The nanobody covered a largely hydrophobic patch of strands and adjoining loops on FliW, a flagellar assembly factor from an Actinomycetota bacterium. All structures and outcomes described here are predictions from a structural model, plausible but untested by experiment.

Target sequence: MPVTDEPTPDVHAIRFPEGIPGFPHLTEFTLVEIVENGAFQLLQSLEDPDVAMVVCVPWLFFPDYAPELSDDDRDAIGLDRPEDAVVFCPVTLEPDANRVHLNLMGPFVVHRETLIGRQVVLAESGHPLRATVDLETV

Starting nanobody: QVQLQESGGGLVQAGGSLRLSCVASGRTFSNIVFVWFRQAPGKERKFVAAILGTLPNYAESVKGRFTISRDNAKNTVHLQMNSLKPEDTAVYYCHSSDDSGTFSYWGKGTQVTVSS

Modelled complex:
Amino acid sequence: MPVTDEPTPDVHAIRFPEGIPGFPHLTEFTLVEIVENGAFQLLQSLEDPDVAMVVCVPWLFFPDYAPELSDDDRDAIGLDRPEDAVVFCPVTLEPDANRVHLNLMGPFVVHRETLIGRQVVLAESGHPLRATVDLETV
Amino acid sequence: QVQLQESGGGLVQAGGSLRLSCVASGRTFSNIVFVWFRQAPGKERKFVAAILGTLPNYAESVKGRFTISRDNAKNTVHLQMNSLKPEDTAVYYCHSSDDSGTFSYWGKGTQVTVSS
Repeated sequence: MPVTDEPTPDVHAIRFPEGIPGFPHLTEFTLVEIVENGAFQLLQSLEDPDVAMVVCVPWLFFPDYAPELSDDDRDAIGLDRPEDAVVFCPVTLEPDANRVHLNLMGPFVVHRETLIGRQVVLAESGHPLRATVDLETV
Repeated sequence: QVQLQESGGGLVQAGGSLRLSCVASGRTFSNIVFVWFRQAPGKERKFVAAILGTLPNYAESVKGRFTISRDNAKNTVHLQMNSLKPEDTAVYYCHSSDDSGTFSYWGKGTQVTVSS
């Protein structure tokens, strides 16, 4: 019996009750994998097709990344255990270069089971706003 | 400021092929990410394929049949659609994100119709 269960890209319905920056009224999003290893995904509004952003799983490129959430952030998400957190970072694109920049200061944090999340701000942590990833290393 | 224009749609019999193109124009070079979506009548817009730099990904329903590629010199992305099925019938939209990563641009769509 072949044991090759390749995970398919799934659409994950995620709720941000407070919205996202610039779009406080857009609260329902989906994730679409845009590379095979899942490192980069498209966070697409289910409510406004013109709103989407590229996000990245930060530990694949920055294994020492250690975001610490405030009590307020943990309460808003309902996050009791750190292993229940799913973390992805906004990405900006560098034109004409095969590279992107991760916002490690402002990650999205989502509860793995409830799919409720928020964008948190780690301004006093020293995490960079623009951490560079060369797409040739993906 | 960035404009996306799709072309290459049309009517084709099941089992046939079409090649879609999306040309990005404008003053920005933020088009490192291209995504194809499709929307059948009365249905929600669904992911088809994406290319980030040179790295492609596909919806499961099109893997092995569709191939996304890009020509950076022409600022164009292509979707080669082989072994087309009636369920592939939809308006196909090209999508790209700007360099801020928050705002996106959509083409006006190109109709693909696959007859049985």

Residues are numbered sequentially along each chain, not by an antibody scheme. At the start, Ile32 and Val33 of CDR1 rested on target Leu93, while CDR2 covered target Ile34 and Val35 and reached Phe40 and Leu135. CDR3 lay against target Phe23 and Leu42 and hydrogen-bonded to the backbone of target Asp50 and Leu93. From the framework, Phe47 met target Val32, and Trp106 bonded to the backbone of target Pro49.

The first step was L52I in CDR2, and computed binding went down. Leucine had nestled among target Val35, Phe40 and Leu135, whereas the isoleucine variant could not be placed reliably on the target. Branching nearer the backbone may suit that hollow poorly. The starting design was retained.

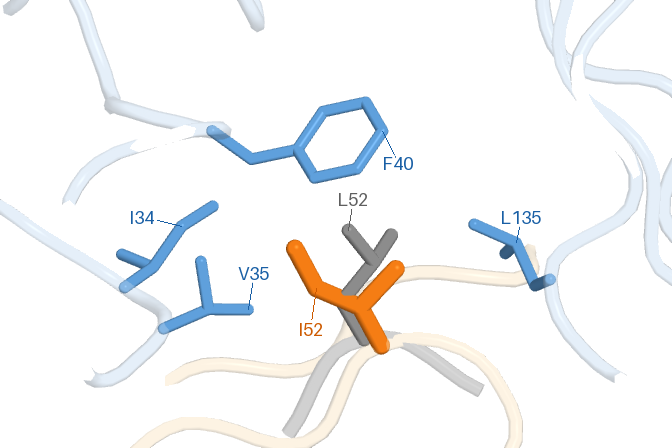
L52I, with the old side chain gray, the new one orange, and target Ile34, Val35, Phe40 and Leu135 blue. Only one of the repeated predictions is pictured each time, with dashes for its possible hydrogen bonds; a bond that most other predictions lack is treated as absent in the text.

G101V in CDR3 lowered computed binding and was dropped. The glycine had just grazed target Ala52, Met53, Val54 and Val91, and with valine no dependable arrangement of the complex emerged. There may be little room for a side chain here.

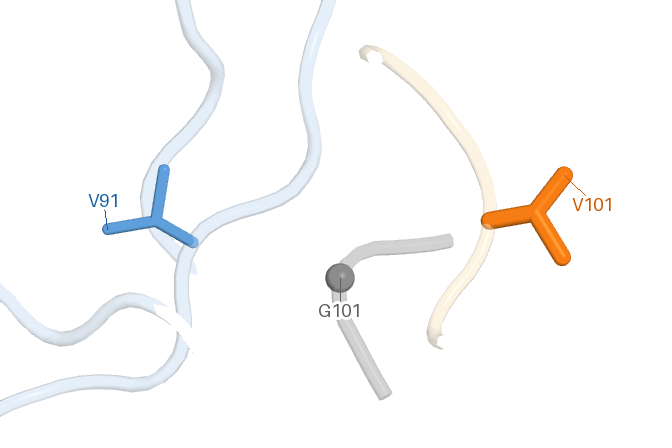
G101V laid onto the earlier design's pose, beside target Val91.

With F29S in CDR1, computed binding went up, making this the best design so far. Phenylalanine had only brushed target Pro95, serine made no lasting contact, and binder Val33 lost its hold on target Leu93. The contacts do not explain the gain, though removing a poorly buried aromatic ring may have helped.

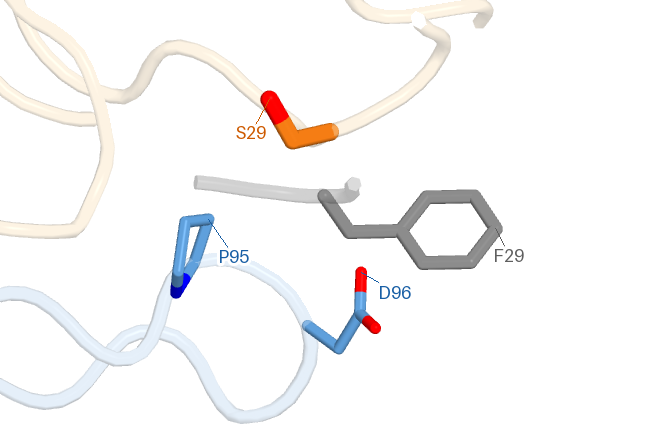
F29S near target Pro95 and Asp96.

L52I was then tried on the Ser29 background, and computed binding fell sharply. Once more, leucine's fit against target Val35, Phe40 and Leu135 gave way to an uncertain placement. The two isomers are similarly hydrophobic, so shape is the likely issue. Leu52 stayed in the binder.

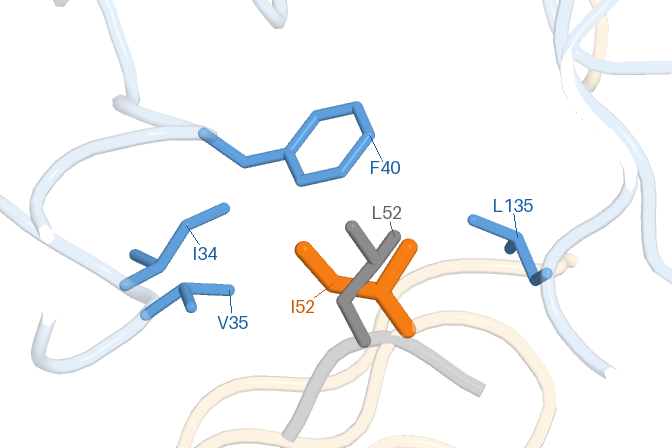
L52I among target Ile34, Val35, Phe40 and Leu135.

The pair N57L/T102R sent computed binding far down and was discarded. Asn57 in CDR2 had hydrogen-bonded to the backbone of target Glu33 and lain along Ile34, Val35 and Glu36. Thr102 in CDR3 had touched target Phe23 and shared a backbone hydrogen bond with target Ala52. The variant had no trustworthy position. Leucine cannot reproduce an amide's hydrogen bonding, but either substitution could have been responsible.

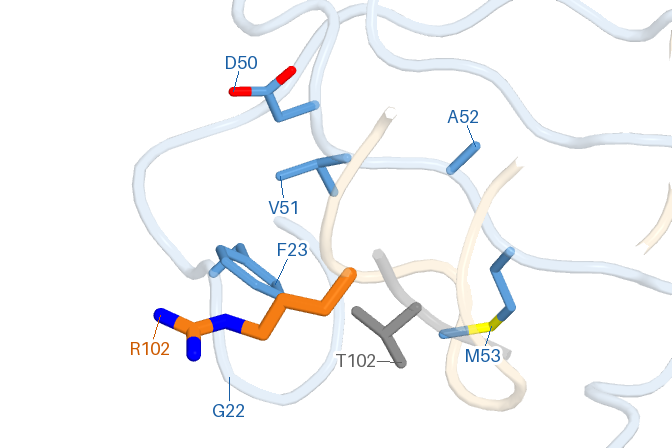
T102R laid onto the earlier design's pose, with target Gly22, Phe23 and Asp50 through Met53.

Next came G101L, and computed binding dropped steeply. In the best design so far, Gly101 made a main-chain hydrogen bond with target Val54; with leucine, the binding mode was unresolved. Together with the valine result, this suggests that the close backbone approach depends on glycine's small size or flexibility. Glycine was kept.

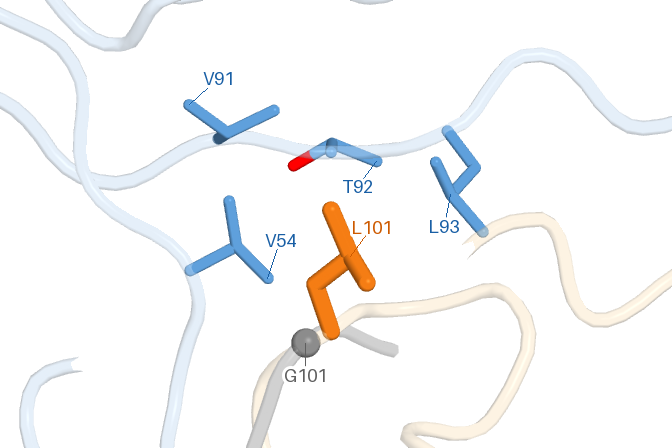
G101L beside target Val54, Val91, Thr92 and Leu93.

S30K in CDR1 raised computed binding and was carried forward. Serine had sat against target Pro95, while lysine only skimmed Pro95 and Asp96. Binder Val33 regained target Leu93, and binder Ile32 let go of target Leu135. A positive charge near the aspartate may be favorable, although no salt bridge appeared at this step.

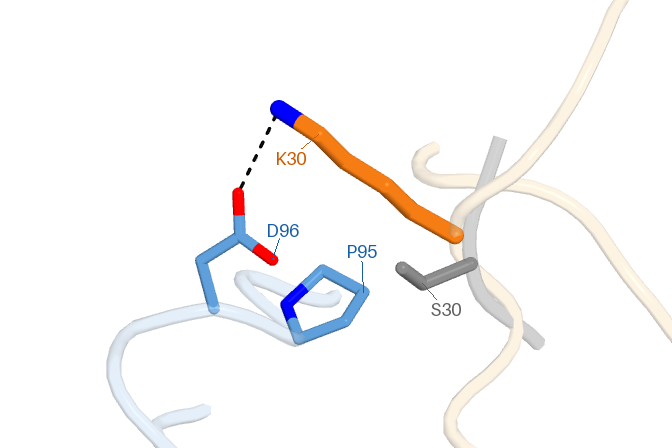
S30K next to target Pro95 and Asp96.

After S97P in CDR3, computed binding rose sharply, and the proline was adopted. Serine had scarcely reached target Leu93, but proline pressed against target Leu42 and Val54. Binder Val33 also picked up target Ile34, although the bond from binder Gly101 to target Val54 was lost. The ring probably suited this nonpolar surface better than a hydroxyl did, and it may also have stiffened the loop.

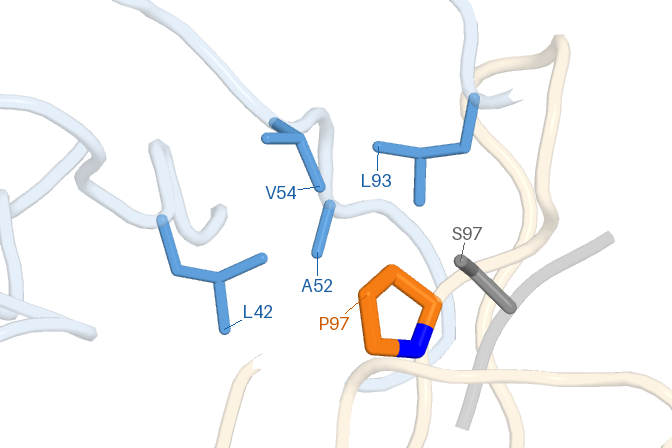
S97P with target Leu42, Ala52, Val54 and Leu93.

D99W, further along CDR3, brought computed binding down, so aspartate remained. Tryptophan preserved the backbone hydrogen bond with target Leu93 and the contact with Pro95, but no longer packed against Leu93. Framework Phe37 also parted from target Val32. The bulky indole apparently added no useful contact and may have shifted the nanobody.

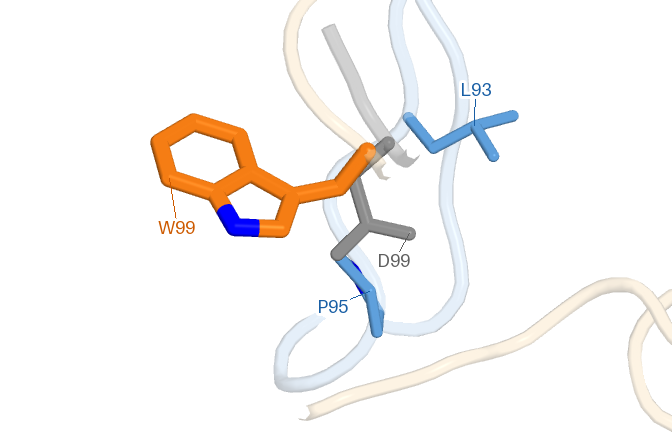
D99W beside target Leu93 and Pro95.

The CDR3 pair T102R/F103H moved computed binding up and became the best design so far. Arginine gave up threonine's packing with target Phe23 and Met53 and its backbone bond to Ala52, merely grazing Gly22 and Phe23. Binder Pro97 lost target Val54. However, where phenylalanine had hardly met target Asp50 and Ala52, histidine lay against Asp50 and hydrogen-bonded to its backbone. That bond could have outweighed the losses, but neither substitution was tested alone.

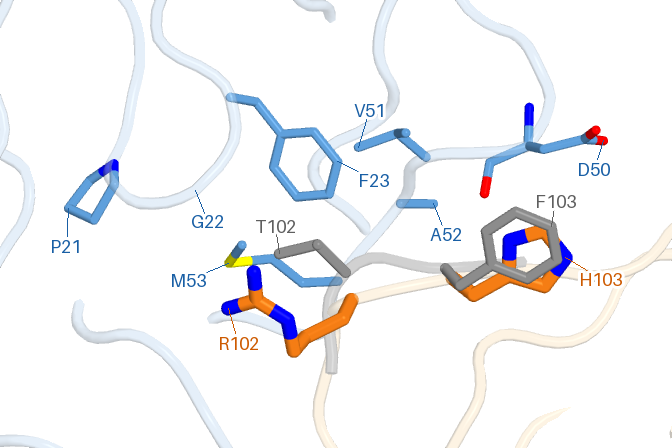
T102R/F103H with target Pro21 through Phe23 and Asp50 through Met53.

With L52M/S104R, computed binding went down a long way, and neither was kept. Methionine held leucine's partners and added target Ile34. In CDR3, Ser104 had hydrogen-bonded to the backbone of target Pro49 and Asp50; arginine kept the Pro49 bond but only leaned on target Asp50 and Ala52. Binder His95 also lost its hydrogen bond to target Gln44. Disturbed polar contacts are a plausible cause, though methionine may share the blame.

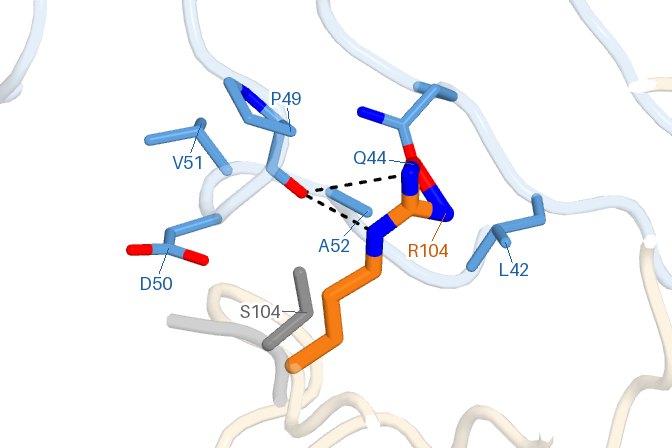
S104R with target Leu42, Gln44 and Pro49 through Ala52.

S104G left computed binding about level, and serine was retained. Glycine lost the hydroxyl's hydrogen bonds but preserved the main-chain bond with target Asp50, while binder Pro97 regained target Val54. The backbone pairing may therefore matter more here than the side chain.

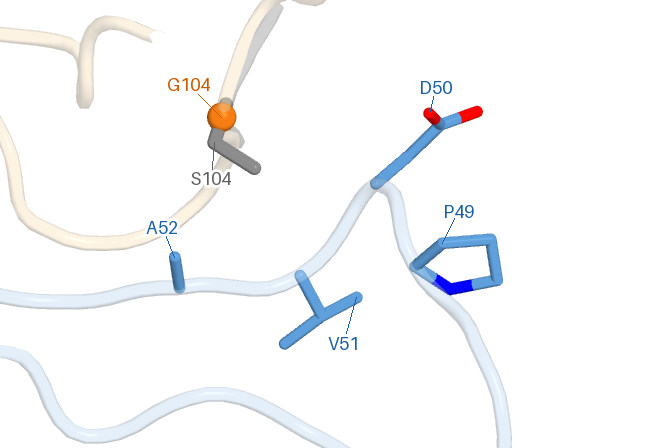
S104G alongside target Pro49, Asp50, Val51 and Ala52.

P56W in CDR2 made little difference to computed binding and was not taken up. Both residues formed a backbone hydrogen bond with target Glu36, and tryptophan also rested against that glutamate. Laying a ring on a charged loop residue seemingly offered little.

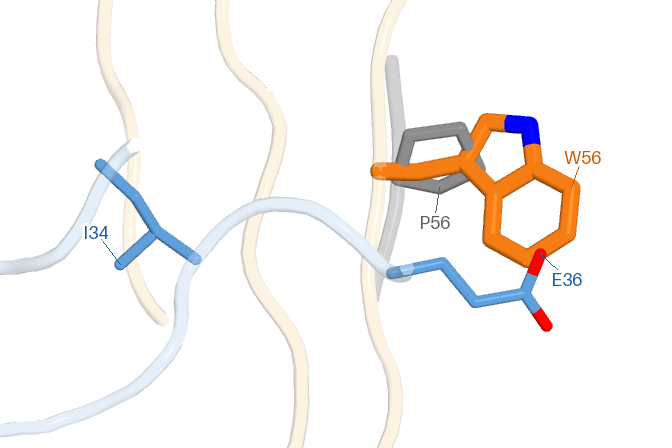
P56W near target Ile34 and Glu36.

When V35F was made in the binder's CDR1, computed binding declined. Valine had lightly touched target Ile34 and Leu42, and phenylalanine engaged both, along with target Val32. Binder Pro97 recovered target Val54, but binder Lys30 left target Pro95 and binder Pro56 lost its bond to target Glu36. The larger ring may have filled its own space at the expense of the surrounding fit. Valine stayed.

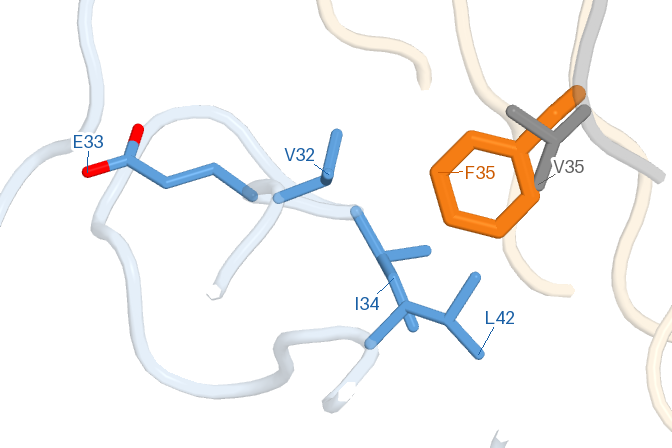
V35F with target Val32, Glu33, Ile34 and Leu42.

Under S29Q, computed binding was essentially unchanged. Glutamine settled against target Asp96, which serine had only just reached, but the closer contact brought no clear benefit. The best design so far kept Ser29.

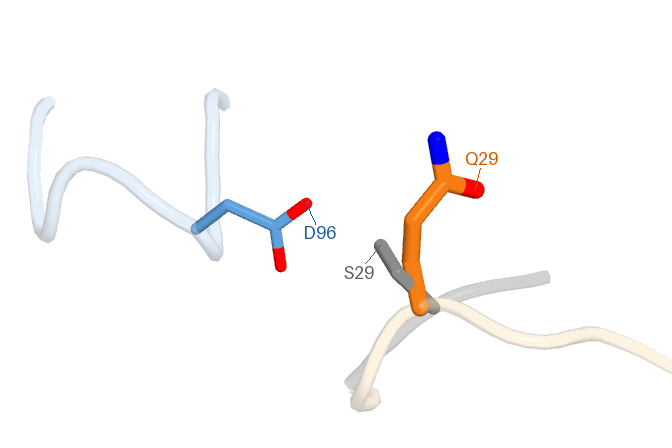
S29Q beside target Asp96.

N57S/P97L drove computed binding down heavily and was set aside. Serine still touched target Ile34 and Val35, but bonded to the backbone of Glu36 instead of Glu33. Leucine extended beyond proline's partner, target Leu42, to Ala52, Met53 and Leu93. Binder His95 gained target Leu42, and binder Arg102 gained target Phe23 and a backbone bond with Ala52. Against this, the backbone bonds from binder Pro56 to target Glu36 and from binder Asp99 to target Leu93 disappeared, as did Asp99's packing there. The added contacts may have come with poorer seating of the loops, though the two substitutions cannot be separated.

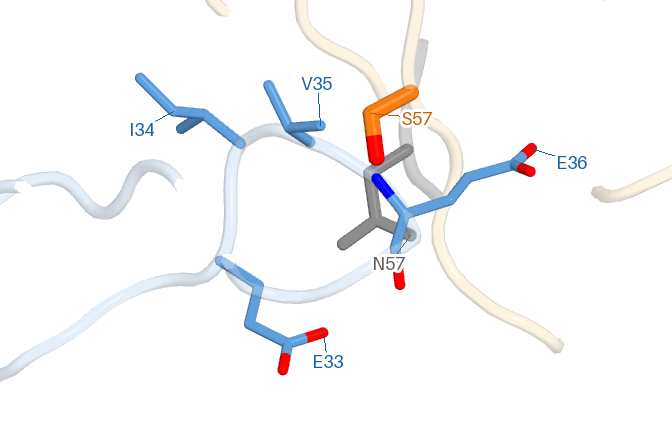
N57S along target Glu33, Ile34, Val35 and Glu36.

S29F restored the original residue, and computed binding went down. Serine's faint contact with target Asp96 was replaced by a ring with no stable partner. Binder Arg102 gained target Phe23 and a hydrogen bond to the backbone of Pro21, but binder Pro56 lost its bond to target Glu36. Serine was kept, and the result fits the idea that this position prefers a polar residue.

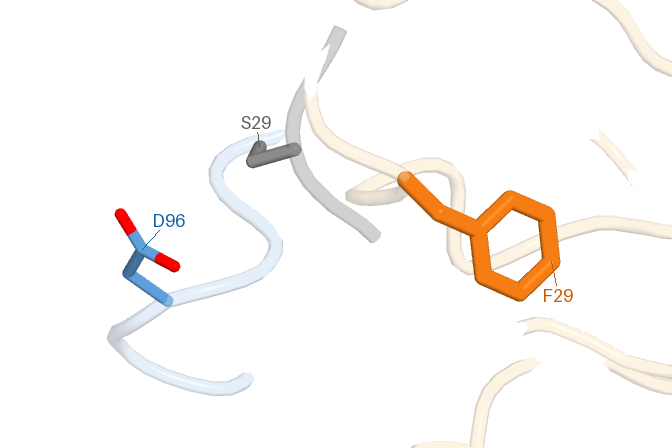
S29F near target Asp96.

H103L reduced computed binding, so histidine stayed. Leucine could not make histidine's hydrogen bond to target Asp50 and only brushed target Phe23, Asp50, Val51 and Ala52. Binder Lys30 traded target Pro95 for a salt bridge with Asp96, and binder Pro97 regained target Val54, while binder Ile32 lost target Leu93 and Leu135. This single substitution supports a role for histidine, probably as a polar partner for the target's backbone.

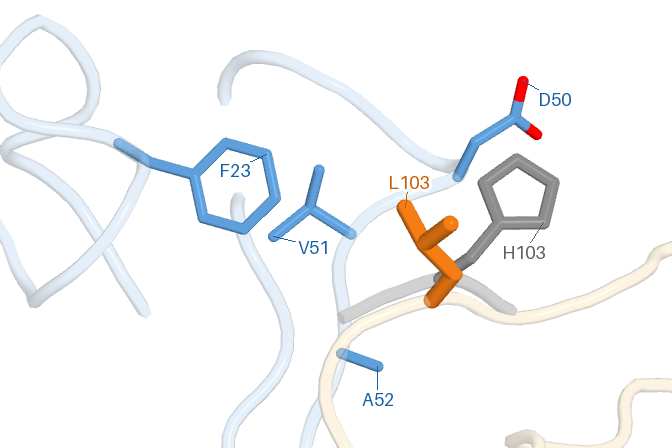
H103L with target Phe23, Asp50, Val51 and Ala52.

The best design overall carried F29S/S30K/S97P/T102R/F103H. Its computed binding was far above that of the starting nanobody, and its interface was predicted with confidence.

Final nanobody: QVQLQESGGGLVQAGGSLRLSCVASGRTSKNIVFVWFRQAPGKERKFVAAILGTLPNYAESVKGRFTISRDNAKNTVHLQMNSLKPEDTAVYYCHSPDDSGRHSYWGKGTQVTVSS

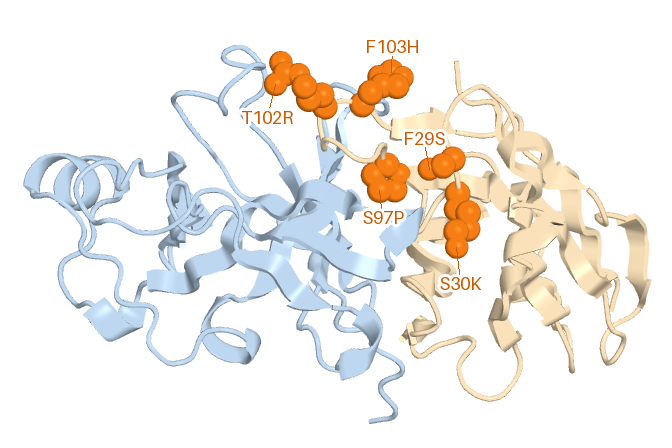
The whole final complex, with the target pale blue, the binder pale orange, and side chains that differ from the start as orange spheres.

For this face of FliW, the predictions favor well-fitted nonpolar side chains bordered by hydrogen bonds to the target's backbone. The hydrophobic contacts come from binder Leu52 among target Val35, Phe40 and Leu135, binder Pro97 on target Leu42, and binder Ile32 on target Leu93, Pro95 and Leu135. The binder's Val33, Phe37, Phe47, Ala50 and Leu55 cover target Val32, Ile34 and Val35, although they, like Ile32, were never varied.

Around that core, the favored design pairs binder Pro56 and Asn57 with the backbone of target Glu36 and Glu33, binder Asp99 with that of target Leu93, and binder His95 with target Gln44. Binder His103, Ser104 and Trp106 hold the target's Pro49 and Asp50. On the binder, the predictions prefer a hydrogen-bonding histidine at 103, glycine at 101, a polar residue at 29 and lysine at 30. Position 56 tolerated tryptophan and 104 tolerated glycine, each with its main-chain bond intact.

The predictions argue against isoleucine at binder position 52, valine or leucine at 101, leucine at 103, and large aromatic rings at 29, 35 or 99. Replacing Asn57 or Pro97, or introducing Met52 or Arg104, also looked costly, but was only tested in pairs. Extra packing was a poor guide by itself, since larger side chains repeatedly touched more of the target while backbone hydrogen bonds were lost and computed binding went down.